# Nanobody variants against ribonuclease VapC

Target, bacterial ribonuclease VapC: MSAPPRRLLDSYAILVLLADEEGAARVADLLREAIETDVPLLVNEINVGEVYYIVARHRSLDDAERALDHLESLPVEVVGNTLDDVLDAARVKAKHPLSYADAFAVATAARFDATVVTGDREFEAVETIVDVEWI

Starting nanobody (numbered sequentially, like the target): QVQLQESGGGLVQAGGSLRLSCAASGSFSKILGMGWYRQAPGKQRELLASIIGGGFTDYADSVKDRFTISRDNAKNTVYLQINSLKPEDTAVYYCNSLGRDYDDRVDRYWGQGTQVTVSS

Structure prediction before any mutation:
Amino acid sequence: MSAPPRRLLDSYAILVLLADEEGAARVADLLREAIETDVPLLVNEINVGEVYYIVARHRSLDDAERALDHLESLPVEVVGNTLDDVLDAARVKAKHPLSYADAFAVATAARFDATVVTGDREFEAVETIVDVEWI
Amino acid sequence: QVQLQESGGGLVQAGGSLRLSCAASGSFSKILGMGWYRQAPGKQRELLASIIGGGFTDYADSVKDRFTISRDNAKNTVYLQINSLKPEDTAVYYCNSLGRDYDDRVDRYWGQGTQVTVSS
Repeated sequence: MSAPPRRLLDSYAILVLLADEEGAARVADLLREAIETDVPLLVNEINVGEVYYIVARHRSLDDAERALDHLESLPVEVVGNTLDDVLDAARVKAKHPLSYADAFAVATAARFDATVVTGDREFEAVETIVDVEWI
Repeated sequence: QVQLQESGGGLVQAGGSLRLSCAASGSFSKILGMGWYRQAPGKQRELLASIIGGGFTDYADSVKDRFTISRDNAKNTVYLQINSLKPEDTAVYYCNSLGRDYDDRVDRYWGQGTQVTVSS
């Protein structure tokens, strides 16, 4: 284990990444490492969709589109889901007190042997099955 | 079912400051975002500031340099610091939230409002 594990951002971490200078400073080292190593940060497409609808409902569709454009400019790899991947997330949801979107973050991190980057305390319930980097 | 309770309004002289608070309570798994609106008599309700997730903030241009939104995650409470108040800031200030229940249903909730009156 000589290299740092890959990092997967949940919806909370995506929002921190999109935030103003204060929020961006929290994840600045992660972004720098991703650029320097040419190894992007991971996000599940479901968590991108969650960020989108939260911004759209709380602010506007235009703001949600700008948030998506911003995310696309960053060193981030958006990961899709097969039915098998969805069922893996569903098994996490069935066993643990998480939202469905958070269950995708957990299942995806397990699939890529990655650490979940989050400040969402819901992930305390799953620290026994995935590594969590708290921000 | 999120309940929102605003506080901190009142009468203040022009140039003064107030800090509004909004506490979320009730049955929810997570508060996804919170924000502040205001409505002056005869006007439409306008969004002033919002905070989503861990710190993703946004402000209306009209208040950007005078108002600051912040939150206390442990208390599910959002604050609006309103400085350099002008008579035209007189309005009812409403808290709003986007809450998720234990069935992953997401709904938008409103508080009852708190009156801010700015005297000249």

All structures and outcomes here are computed predictions, not measurements.

## Variant 1

What happens when the binder takes G33R in CDR1 and G53F in CDR2?

Result: It scores far below the starting design, which remains the incumbent. The glycines only graze target H58 and L15, respectively, and their replacement leaves no reliable pose. Bulky side chains may crowd the interface, but neither substitution is isolated.

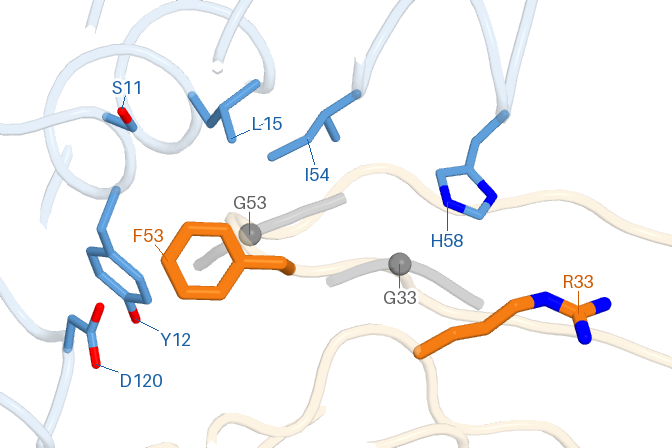
G33R and G53F near target L15 and H58, with old side chains gray, new ones orange and target residues blue. Throughout, dashed lines are the polar contacts of just the one model drawn; the discussion ignores those that don't recur across predictions.

## Variant 2

How does S50G in CDR2 fare?

Result: It is far inferior by the score and is dropped. Binder S50 hydrogen-bonds to target R59, whereas the glycine variant cannot be placed confidently. The serine hydroxyl probably helps hold that arginine.

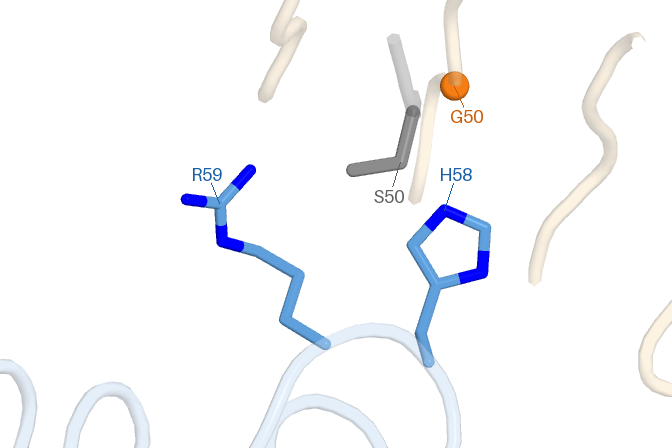
S50G beside target H58 and R59.

## Variant 3

What does CDR2 make of S50A with I52V?

Result: The pair scores far below the incumbent and is discarded. No dependable pose emerges. Alanine also lacks the hydroxyl that bonds to target R59, while valine shortens a side chain nestled against target L15, I54, V55, H58 and R59. Either loss could be responsible.

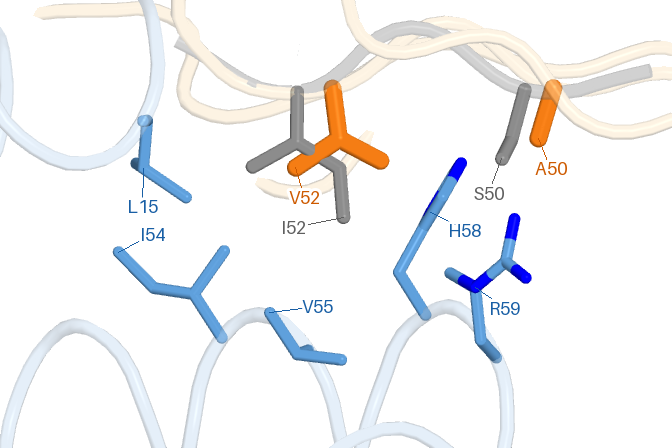
S50A and I52V with target L15, I54, V55, H58 and R59.

## Variant 4

What is the effect of K30R in CDR1?

Result: By the score, this is far inferior, so lysine stays. Binder K30 forms salt bridges with target D102, D120 and E122; with arginine, the pose is uncertain. Since the charge is preserved, this acidic cluster may suit lysine's compact tip better than a broad guanidinium group.

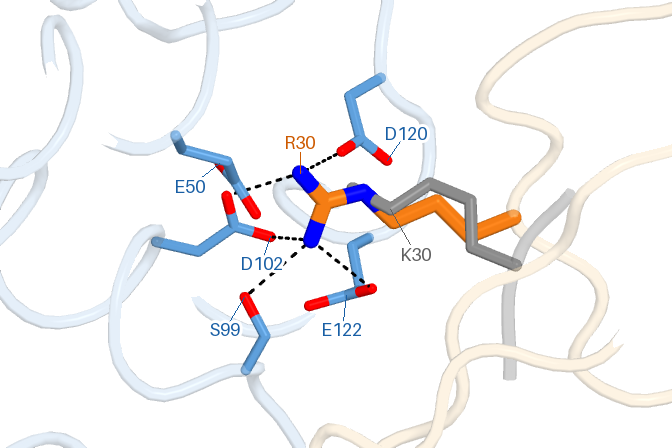
K30R with target D102, D120 and E122.

## Variant 5

How does L32H in CDR1 compare?

Result: It scores far below the incumbent and is set aside. Binder L32 rests against target I54, and the histidine variant finds no convincing pose. A polar ring is plausibly a poor partner for that hydrophobic side chain.

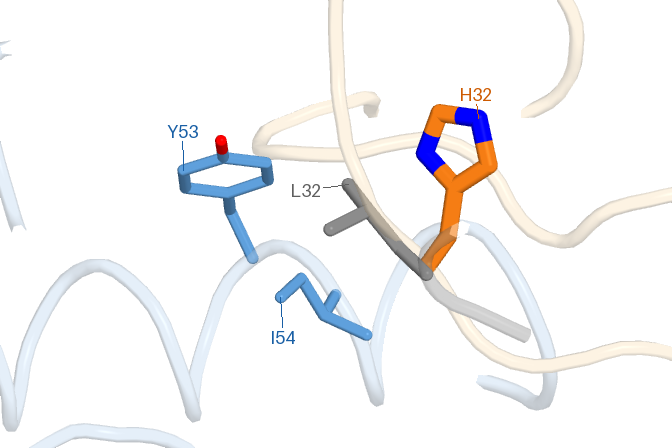
L32H, laid onto the earlier design's pose, near target Y53 and I54.

## Variant 6

What follows from G55V in CDR2?

Result: It scores above the incumbent and replaces it. Glycine merely brushes target A19, but valine packs against target Y12, L15 and V16, probably burying more hydrophobic surface. Binder F56 and V106 also gain packing on target R59 and R57, respectively. Binder R100 loses its salt bridge to target E122, and binder D104 its packing on target S99.

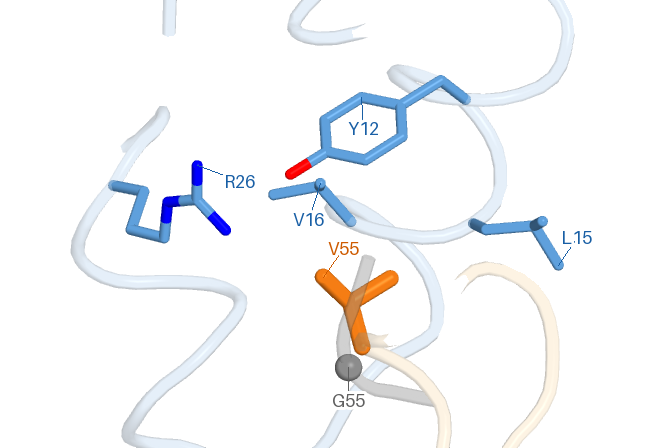
G55V with target Y12, L15, V16 and R26.

## Variant 7

What does L98Y do in CDR3?

Result: The variant is far inferior by the score, and leucine stays. Binder L98 lies against target I54 and R57, while tyrosine yields no trustworthy pose. The space may not suit a large, rigid ring.

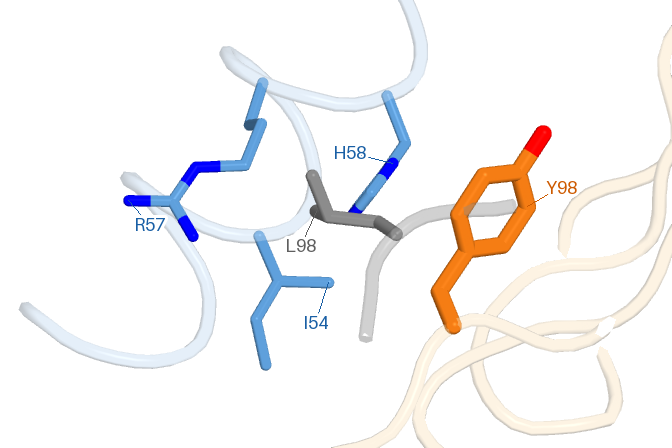
L98Y near target I54, R57 and H58.

## Variant 8

How does F56Y in CDR2 perform?

Result: It is superior by the score and becomes the incumbent. Tyrosine keeps phenylalanine's packing on target L15, L18, A19 and R59, along with the backbone hydrogen bond to R59, and adds contact with target V55. The ring may sit more snugly; no hydrogen bond from the new hydroxyl appears.

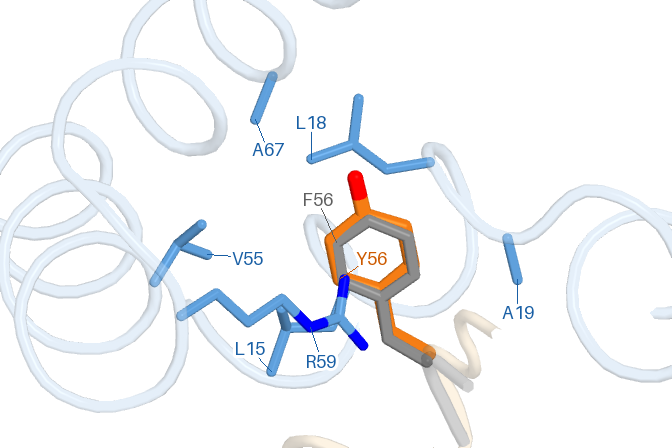
F56Y with target L15, L18, A19, V55 and R59.

## Variant 9

Where does M34W in CDR1 leave the design?

Result: It scores below the incumbent and is not kept. Both residues hydrogen-bond through their backbone to target H58, so the contacts do not explain the decline.

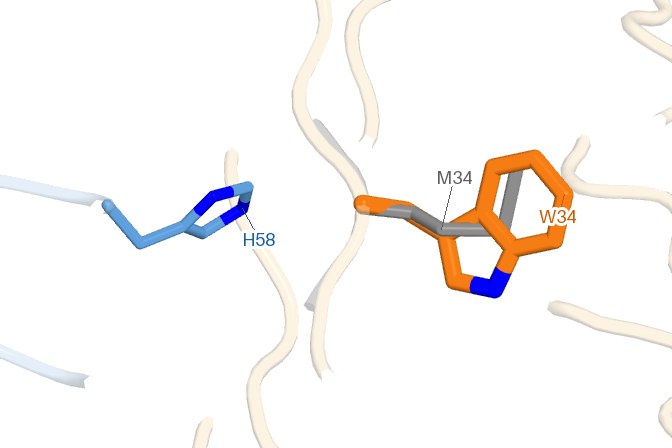
M34W beside target H58.

## Variant 10

What comes of G33A in CDR1 with G54P in CDR2?

Result: Together they score above the incumbent, and both carry forward. Alanine turns a glancing contact with target H58 into packing, and proline reaches target Y12 where glycine had no stable partner. Binder V55 shifts from target Y12 and L15 toward A19 and E22. Binder S50 gains packing on target R59, while binder Y56 loses target V55. Filling small gaps and stiffening the loops may both help, but the credit cannot be divided.

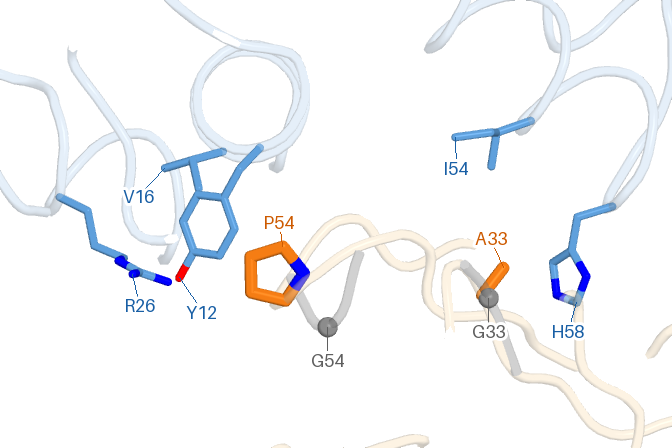
G33A and G54P with target Y12, V16 and H58.

## Variant 11

How do I52P and D58V in CDR2 fare together?

Result: They are far inferior by the score, and neither is kept. Binder I52 packs on target L15, V55, H58 and R59, and binder D58 lies against target R59, near the like-charged D63. The variant has no credible pose. Proline may distort the loop, or valine may remove a useful charge beside R59.

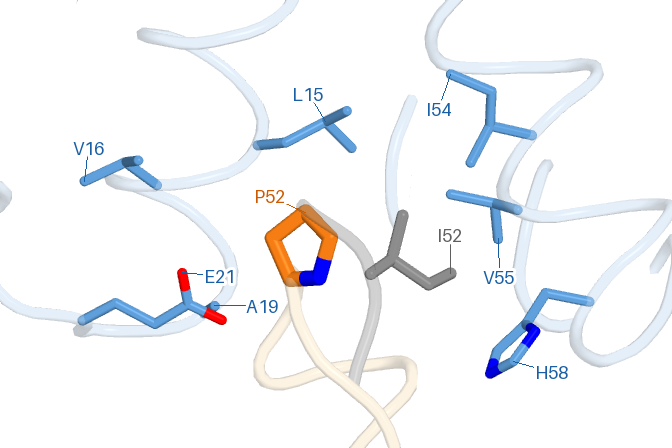
I52P near target L15, I54, V55 and H58.

## Variant 12

What happens when M34W in CDR1 is paired with D58E in CDR2?

Result: The variant scores about level with the incumbent, which stays. Tryptophan retains the backbone bond to target H58. The longer glutamate adds a salt bridge to target R59 but remains near target D63. Binder S50 and V55 lose packing on target R59 and E22, respectively. The bridge may offset a cost from tryptophan, though M34W alone was tried on an earlier incumbent.

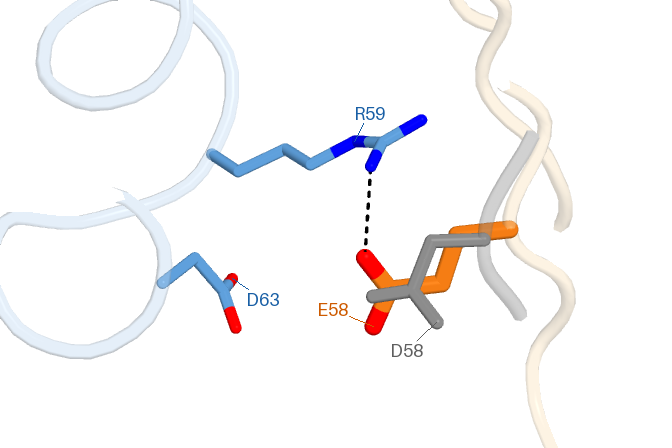
D58E with target R59 and D63.

## Variant 13

What is the outcome of I51F in CDR2 with L98V in CDR3?

Result: This combination scores far below the incumbent and is dropped. Binder I51 hardly meets target R59, whereas binder L98 now packs on target I54, R57 and H58. No reliable pose remains. Valine may be too short for those contacts, or phenylalanine may disturb the binder's fold.

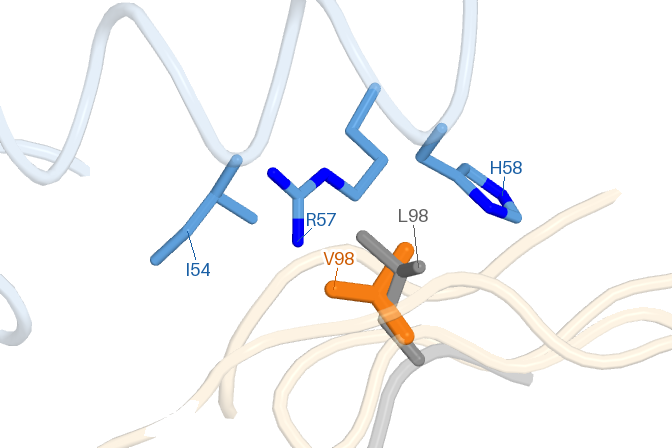
L98V near target I54, R57 and H58.

## Variant 14

How does CDR3 respond to R100Q with R108D?

Result: The pair is superior by the score and forms the new incumbent. In the outgoing incumbent, binder R100 bridges to target E50 and E122; glutamine only skims target E50, Y53 and S99. Binder 108 trades a hydrogen bond to the backbone of target R57 for a salt bridge with that residue. Binder S50 and V55 lose packing on target R59 and E22, respectively. Opposite charges meeting at R57 may outweigh the losses, but neither substitution is tested alone.

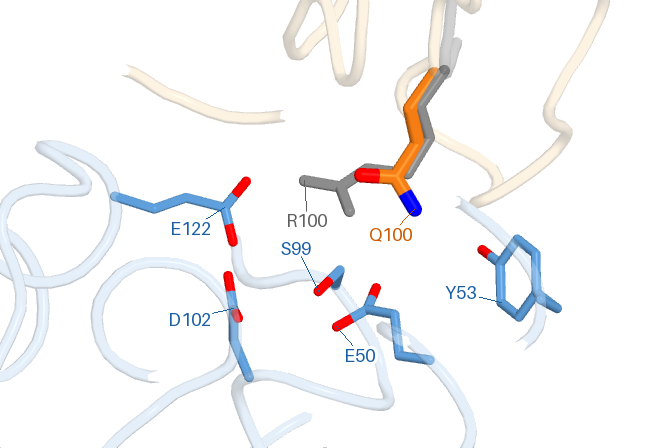
R100Q with target E50, Y53, S99 and E122.

## Variant 15

What do G53Y and V55T do in CDR2?

Result: They score far below the incumbent, which is retained. Tyrosine, like glycine, only grazes target L15. Binder V55 packs on target V16, A19 and G23, but threonine makes just faint contact with A19, G23 and R26. New packing of binder L47, I52 and V106 on target R59, I54 and R57, respectively, does not compensate. A hydroxyl may suit this nonpolar patch poorly, although the tyrosine could also be responsible.

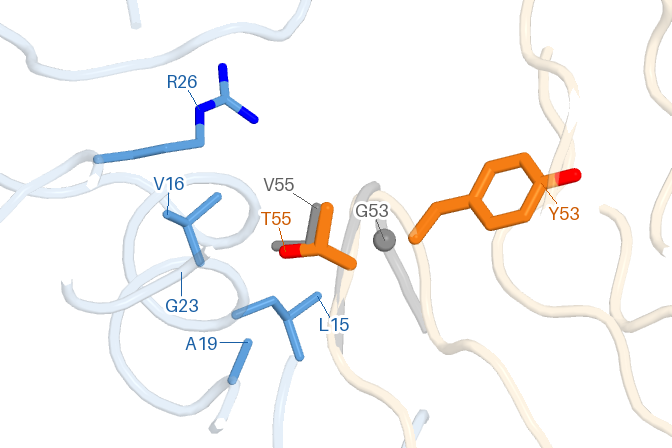
G53Y and V55T with target L15, V16, A19, G23 and R26.

## The final design

Variant 14 is the overall best, scoring far above the start with a confidently predicted interface. It carries G33A, G54P, G55V, F56Y, R100Q and R108D.

Final sequence: QVQLQESGGGLVQAGGSLRLSCAASGSFSKILAMGWYRQAPGKQRELLASIIGPVYTDYADSVKDRFTISRDNAKNTVYLQINSLKPEDTAVYYCNSLGQDYDDRVDDYWGQGTQVTVSS

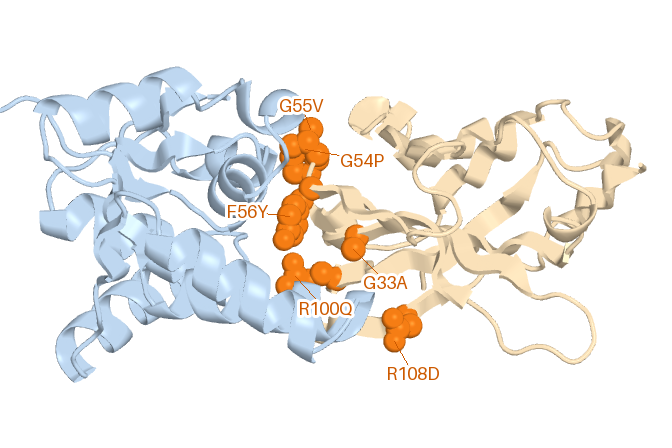
The final complex, with the target pale blue, the binder pale orange and side chains that differ from the start as orange spheres.

## What this target wants

The predictions favor nonpolar packing from CDR2 along target Y12, L15, V16, L18 and A19, supplied by binder P54, V55 and the aromatic Y56. Around target I54 to R59, they favor aliphatic side chains at binder L32, I52 and L98, a small residue at 33 and a hydroxyl at S50. Binder M34, Y56 and V106 add backbone hydrogen bonds to target H58, R59 and R57, respectively.

The favored charges are binder K30 against target D102, D120 and E122, binder D104 against target K93, and binder D108 against target R57. The salt bridges of binder R100 appear dispensable, at least alongside R108D.

On the binder, the predictions argue against arginine at 30, histidine at 32, tryptophan alone at 34, glycine at 50 and tyrosine at 98. Arginine at 33, phenylalanine at 51, replacements for I52, aromatics at 53, threonine at 55 and valine at 58 or 98 are also suspect, though each is tested only in combination.